A leucine on a loop of the target, a DUF4183 domain-containing protein from Bacillales, sat at the centre of this site, ringed by side chains from both halves of an antibody Fv. The structures and binding effects described here were predicted by a model, and experiments might show something different.

Target sequence: MINTPKRLYVNLPGTTITTAYTVPALTTTIVKNIHIANNTSVVSTVTIHLVPFGQTAANSNKIIASYPVKPNDSISVDLSSVLHSGDTIQVSQGTASAISVYISGVECV

Starting Fv: VH: QVQLQESGPGLVKPSQTLSLTCSFSGFSLSSKEYAVGWIRQPSGKGLEWLAYITYNDKKIYNPSLKSRLTISKDTSKNQVSLKITSVTAADTAVYFCARVFFSIIDYWGQGTLVTVSS VL: DIQMTQSTSSLSASVGDRVTITCRASQRISRFLAWYQQKPGKAVKLLIYYASNLQSGVPSRFSGSGSGTDYTLTISSLQQEDFATYFCQQFYNYPWTFGQGTKLEIK

Folding the sequences together gives this model.
Amino acid sequence: MINTPKRLYVNLPGTTITTAYTVPALTTTIVKNIHIANNTSVVSTVTIHLVPFGQTAANSNKIIASYPVKPNDSISVDLSSVLHSGDTIQVSQGTASAISVYISGVECV
Amino acid sequence: QVQLQESGPGLVKPSQTLSLTCSFSGFSLSSKEYAVGWIRQPSGKGLEWLAYITYNDKKIYNPSLKSRLTISKDTSKNQVSLKITSVTAADTAVYFCARVFFSIIDYWGQGTLVTVSS
Amino acid sequence: DIQMTQSTSSLSASVGDRVTITCRASQRISRFLAWYQQKPGKAVKLLIYYASNLQSGVPSRFSGSGSGTDYTLTISSLQQEDFATYFCQQFYNYPWTFGQGTKLEIK
């Protein structure tokens, strides 16, 4: 078994659901941390789903639900969430180009 | 359209190395969604998984056979190869190449018969 | 290793019948189960993945169900082309293992 620490996603998510990360073939991913920053002077929200393979983003797989991030502020969320091959992390934000998201984890093969 | 085709020697003598090649089309092992590997079926018997190789060269072997198996790939040629050392009559089987989409075996080749006989 | 048992090795049925094929795992496999169809001289074909998800291009008369250790494949109205051998497979742990198969013969 090889455990590889990995940057899973670094970007500004769209205002509609965007796939941030897809677990590769024959891999298990442990999501460890999500850092979220608001780069603007207005409040914006962030939404994050952990979507099982074959499903779509829905309330049943939402782990951060339209959470308000204060202007020029950030939050950090520690996790130990297990994702199987083909599962996705999907993200959106309430305000275009406001929120940056940095996701860290471990790919286990 | 996804296709996989096995090629092999047909007949191999005991104690020799069995070499198989899978040529595939309709996808690439440069994509993280895919892996390719090998499954065998002795005559009138069940299926036995052998090995898979991923886009980033991770190799996964059946533990009962691991010491005798070597899987490799050539991504630019869309080929995956399997070697089985020190073969015996127990290695006589139809050998299938198969694609894995994430963790699901979704396409199989037609199989190639390999007979181990003196 | 996880053993996959298909208790019925051969099954006879007529066109139009509802057919159920069963598969039991030696431990819980959390629906990490697939069903395959094998016909002589043809490539093996995936029917069902994750216990109940129908593979694209597979007729809707095929369905899968089950949880824990007990899983079933159902053909709701048997057709002439469904004459084949059917295998279950677990992909919960390595090594991946298959049931021994159930041969479906059409009367």

Numbering ran sequentially along each chain, without an antibody scheme. The central leucine, target Leu26, met VH Ala35, Tyr52, Thr54, Ile60 and Val100, along with VL Trp96. Target Phe53 formed a second patch against VH Phe101 and Phe102 and VL Tyr49 and Tyr50. Each trial altered the template, meaning the best design so far, and was compared with it.

## Trial 1: VH F102W

VH Phe102, in CDR-H3, lay against target Thr22, Val23, Pro24, Phe53, Ser85 and Gly86, and shared a backbone hydrogen bond with Leu26. With tryptophan there, predicted affinity fell. Trp102 kept all these contacts, but VL Tyr49 lost target Phe53, so the larger ring may have strained the local fit.

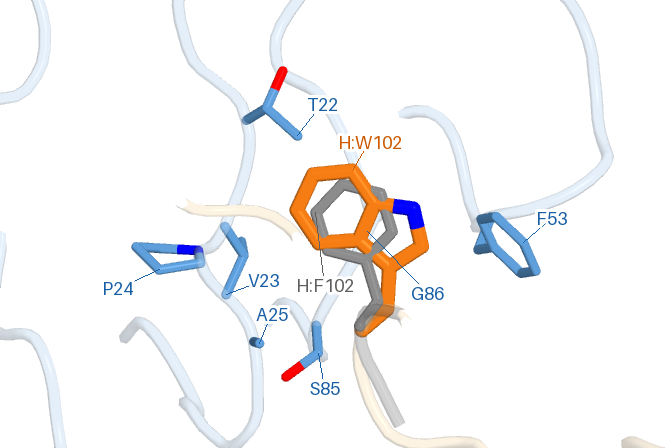
VH F102W among target Thr22, Pro24, Phe53 and Ser85, with the old side chain gray, the new one orange and target residues blue. Dashes in these pictures mark polar contacts in a single prediction; the text counts only contacts that most of the models share.

## Trial 2: VL S30D

VL Ser30, in CDR-L1, had no lasting contact with the target. The swap to aspartate left the ranking about level. Asp30 found no partner either, and its charge was probably too remote to matter.

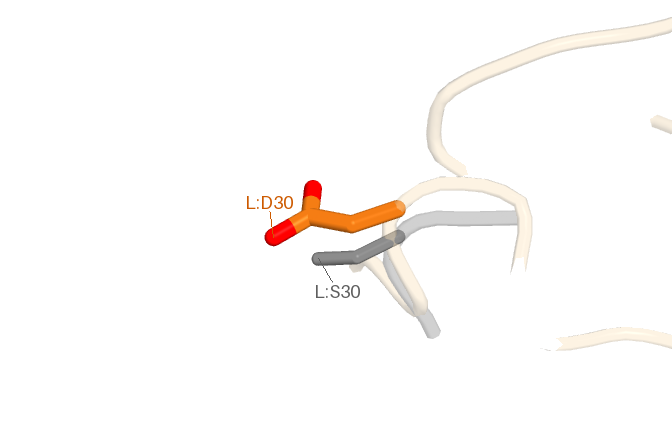
VL S30D, with no target residue near enough to draw.

## Trial 3: VH K32Y and K58Q

VH Lys32, in CDR-H1, touched target Pro24 and made a backbone hydrogen bond with Ala25, while VH Lys58, in CDR-H2, rested on target Val109. The pair ranked better and entered the template.

Tyr32 kept both interactions and added target Thr22, Gln58 stayed on Val109, and VH Ile104 gained target Phe53. Broader packing or the removal of positive charge could have helped, but neither swap was tested alone.

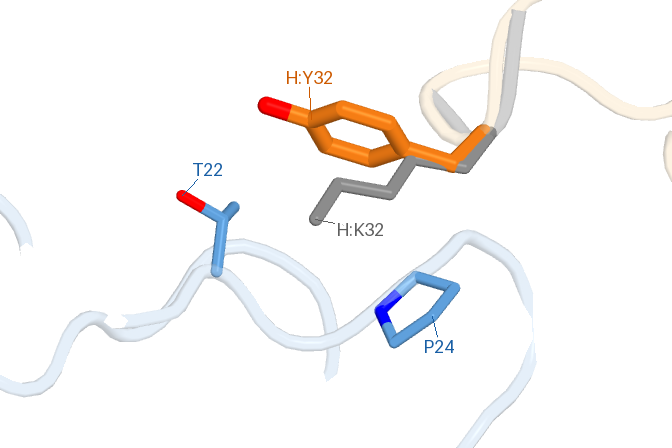
VH K32Y beside target Thr22 and Pro24.

## Trial 4: VL F32T

The ring of VL Phe32, in CDR-L1, leaned on target His84. Predicted affinity hardly moved when threonine replaced it. Thr32 made no stable contact, which suggested that the meeting with His84 contributed little.

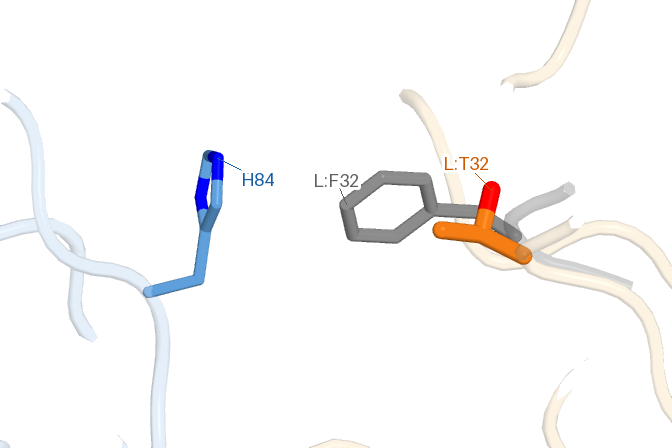
VL F32T near target His84.

## Trial 5: VH Y32P

Proline replaced VH Tyr32, which covered target Thr22 and Pro24 and hydrogen-bonded to Ala25. The variant ranked about the same. Pro32 gave up the packing, and VH Tyr55 lost target Pro24, but the backbone bond survived. The tyrosine ring therefore seemed dispensable.

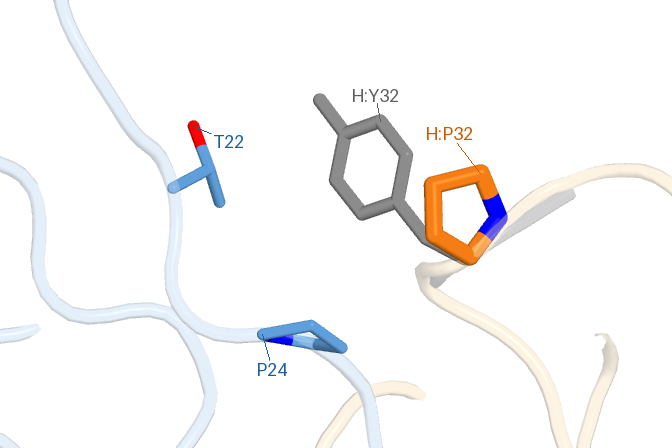
VH Y32P with target Thr22 and Pro24.

## Trial 6: VH E33S and F102L

VH Glu33, in CDR-H1, only grazed target Ala25. In this template VH Phe102 contacted target Thr22, Phe53, Ser85 and Gly86 and bonded to the Leu26 backbone. The double swap was inferior by the score.

The Fv adopted a different pose. Ser33 hydrogen-bonded to the backbone of target Ser76 and Asp78 and touched Val77, while Leu102 met target Ile64, Tyr67 and Ile75. Losing the aromatic ring plausibly loosened the original arrangement, although the serine could also have contributed.

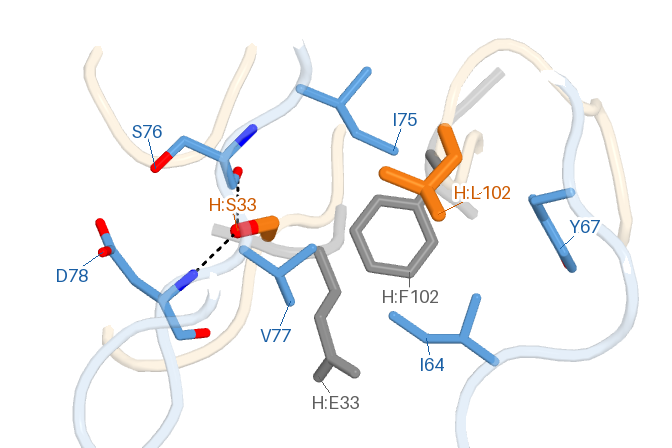
VH F102L and E33S with target Ile64, Tyr67 and Ile75 to Asp78, the old binder laid onto the new pose.

## Trial 7: VH T54I

VH Thr54, in CDR-H2, was among the residues surrounding target Leu26. Isoleucine raised predicted affinity and was carried forward. Ile54 held Leu26 and also reached target Val109. It kept threonine's branched shape while trading the hydroxyl for a longer hydrocarbon arm, which likely suited these two nonpolar neighbours.

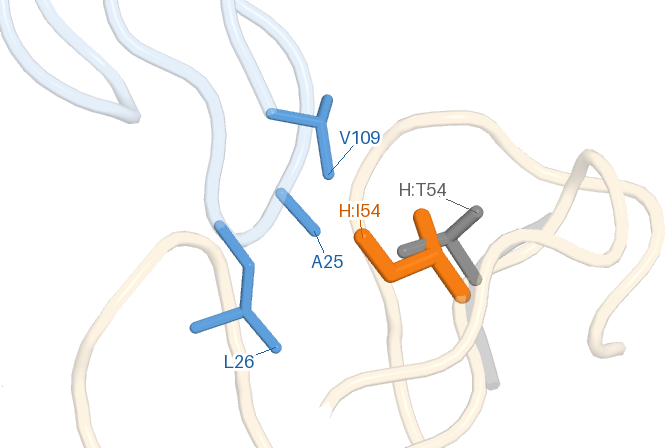
VH T54I with target Ala25, Leu26 and Val109.

## Trial 8: VH Y32P

The proline swap recurred on the template containing VH Ile54, where VH Tyr32 still lay on target Thr22 and Pro24. The ranking was essentially unchanged. Pro32 again kept only the bond to target Ala25, supporting the idea that this position did not need a ring stacked against the target.

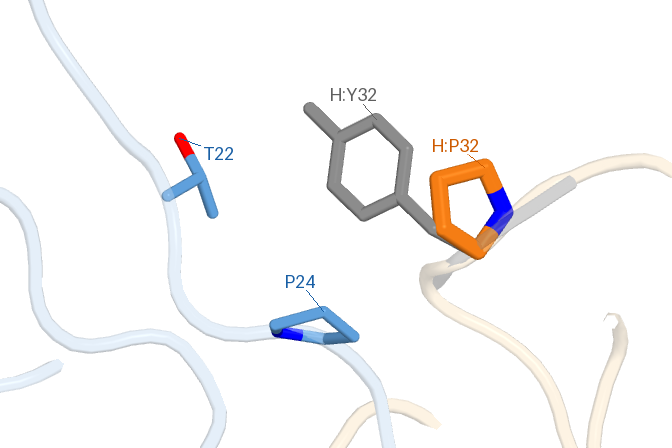
VH Y32P next to target Thr22 and Pro24.

## Trial 9: VH F102I and S103H

Two CDR-H3 neighbours changed together: VH Phe102, with its broad contacts around target Pro24, Phe53 and Ser85, and VH Ser103, which brushed target Leu26 and Ser85. Predicted affinity fell sharply.

The Fv could not be placed reliably, so no new contacts could be read. A branched isoleucine may have fitted poorly where a flat ring had been, or histidine may have crowded the loop.

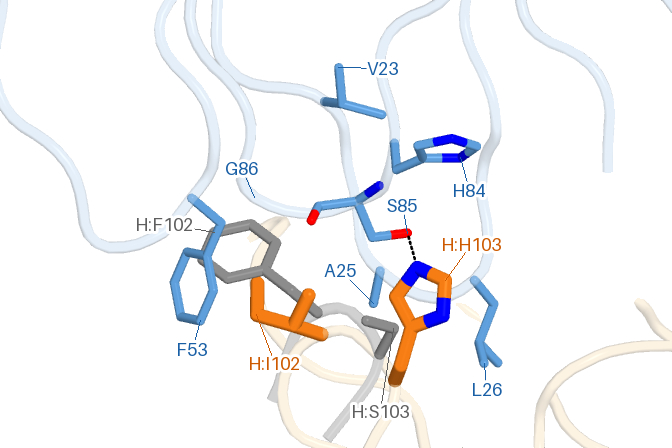
VH F102I and S103H with target Val23, Leu26, Phe53 and Ser85.

## Trial 10: VH E33F

Phenylalanine took the place of VH Glu33, which had only marginal contact with target Ala25. By the score, the two designs were comparable. Phe33 engaged Ala25 just as faintly, so the added hydrophobic surface apparently had little to lie against.

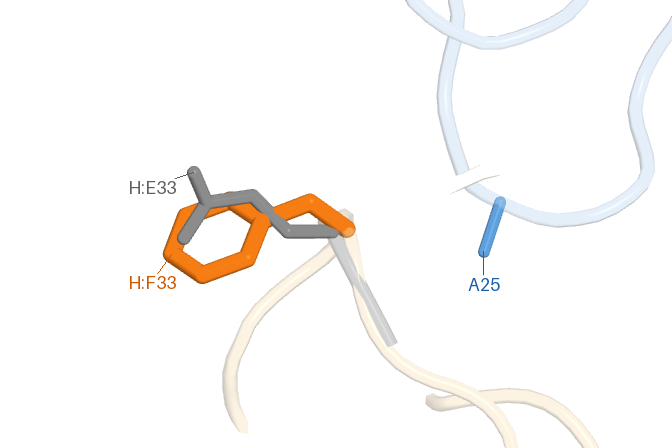
VH E33F near target Ala25.

## Trial 11: VL Y94R

VL Tyr94, in CDR-L3, scarcely reached target Leu26. The arginine variant was superior by the score and became the template. Arg94 donated a hydrogen bond to the Leu26 backbone, while VL Tyr49, in the framework, lost target Phe53. The long, flexible side chain may have helped by reaching a polar group that tyrosine had not engaged.

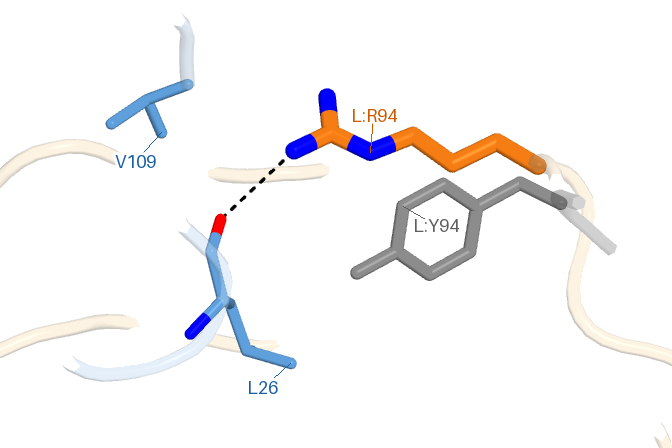
VL Y94R with target Leu26 and Val109.

## Trial 12: VH I104W

VH Ile104, in CDR-H3, sat against target Phe53. Enlarging it to tryptophan left predicted affinity about where it was. Trp104 kept that contact, but VL Arg94 lost its bond to target Leu26. Either the larger ring offset the loss, or that bond was not the whole reason for arginine's advantage.

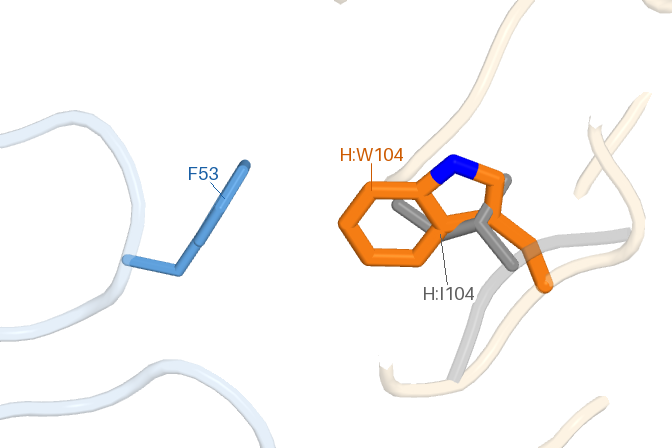
VH I104W beside target Phe53.

## Trial 13: VH F101N and F102W

VH Phe101 touched target Phe53, and VH Phe102 spanned its usual patch from target Thr22 across to Gly86. Replacing both gave a design that ranked worse. Asn101 had no steady partner, whereas Trp102 preserved the old contacts, and VH Ile104 came away from Phe53. Since F102W had already been unfavourable alone, the cost of F101N remained uncertain.

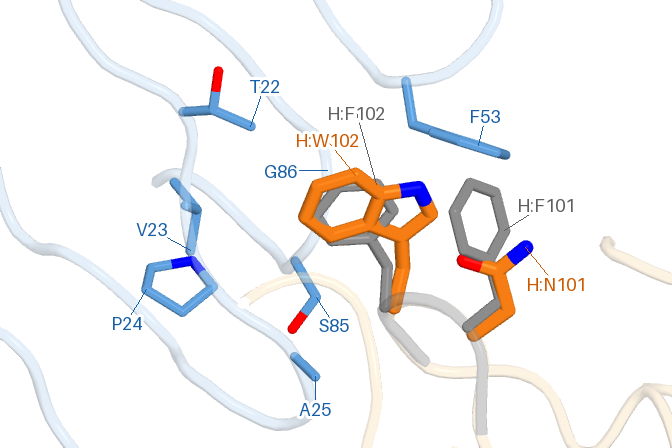
VH F101N and F102W with target Thr22, Pro24, Phe53 and Ser85.

## Trial 14: VL Y50S and W96F

VL Tyr50, in CDR-L2, contacted target Phe53, and VL Trp96, in CDR-L3, contacted target Leu26. Shrinking both made no clear difference to the ranking. Ser50 lost its contact and Phe96 merely skimmed Leu26, so these VL rings appeared to play supporting roles.

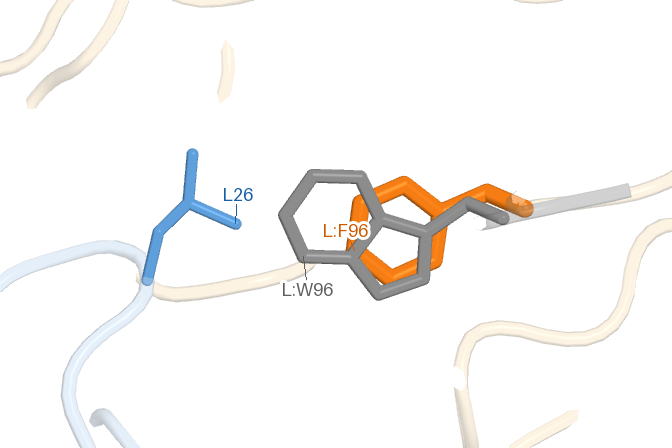
VL W96F beside target Leu26.

## Trial 15: VH I60V and VL R94F

VH Ile60, in CDR-H2, bridged target Leu26 and Val109, and VL Arg94 bonded to the Leu26 backbone. The two swaps lowered predicted affinity. The shorter Val60 retained only a glancing contact with Val109, and Phe94, whose side chain had no hydrogen-bond donor, made no lasting contact. Either loss, or both, could have been responsible.

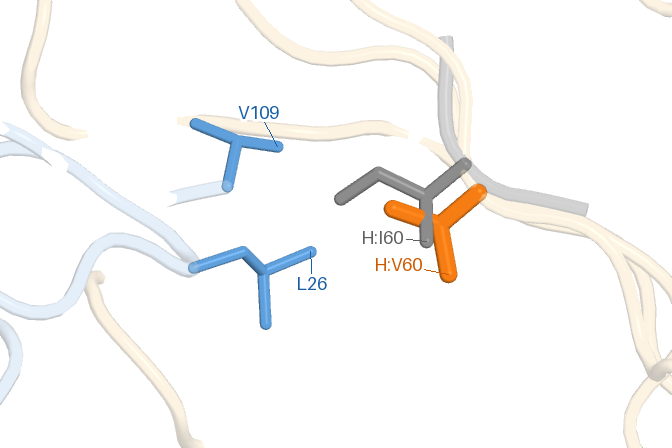
VH I60V with target Leu26 and Val109.

## Trial 16: VH I54V and F101G

VH Ile54 touched target Leu26 and Val109, while VH Phe101 met target Phe53. This variant ranked worse than the template. Val54 kept Leu26 but fell short of Val109, as threonine had, and Gly101 lost Phe53. Reduced packing was the likely cause, perhaps along with a more flexible CDR-H3, but the two effects could not be separated.

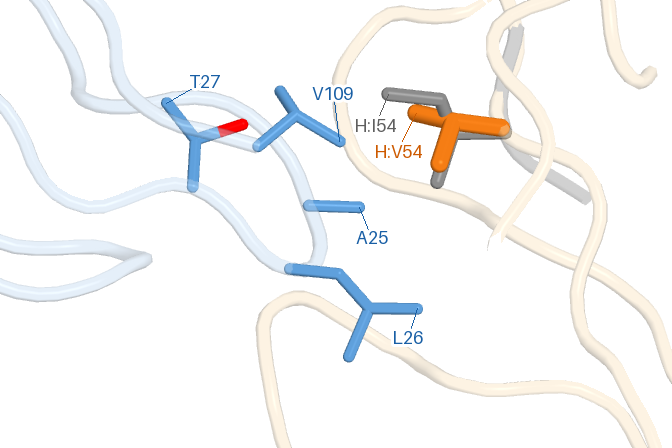
VH I54V with target Ala25, Leu26, Thr27 and Val109.

## The final design and the target's preferences

The best design was the template from trial 11, carrying VH K32Y, T54I and K58Q and VL Y94R. It ranked far better than the starting Fv, and its interface was predicted with confidence.

Final Fv: VH: QVQLQESGPGLVKPSQTLSLTCSFSGFSLSSYEYAVGWIRQPSGKGLEWLAYIIYNDQKIYNPSLKSRLTISKDTSKNQVSLKITSVTAADTAVYFCARVFFSIIDYWGQGTLVTVSS VL: DIQMTQSTSSLSASVGDRVTITCRASQRISRFLAWYQQKPGKAVKLLIYYASNLQSGVPSRFSGSGSGTDYTLTISSLQQEDFATYFCQQFYNRPWTFGQGTKLEIK

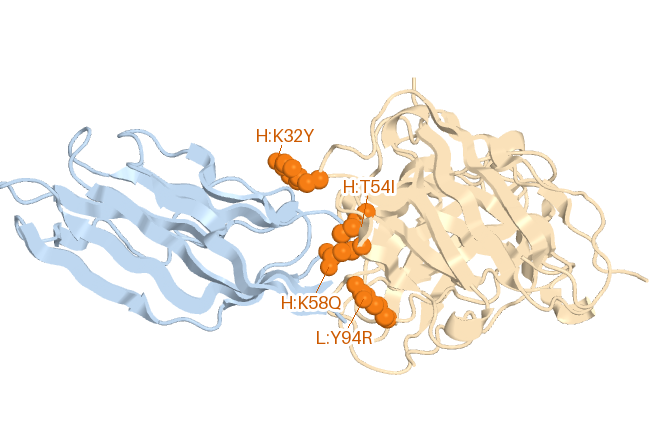
The whole final complex, with the target pale blue, the binder pale orange and side chains that differ from the start as orange spheres.

The predictions favoured a largely nonpolar enclosure for target Leu26, built from VH Ala35, Tyr52, Ile54, Ile60 and Val100, with both isoleucines extending to target Val109. They also favoured arginine at VL 94, within hydrogen-bonding reach of the Leu26 backbone. Single swaps supported VH Ile54 and VL Arg94, whereas the case for VH Ile60, and for VH Phe101 against target Phe53, rested on paired swaps.

At VH 102 the preference was for phenylalanine, which combined broad packing with a backbone bond to target Leu26. At VH 32, tyrosine and proline served about equally, and both preserved the backbone bond to target Ala25. VH 33 and 104 and VL 30, 32, 50 and 96 each tolerated a swap without predicted gain. The changes to avoid, by these predictions, were replacing VH Phe102 and combining swaps that stripped contacts from target Leu26, Val109 and Phe53.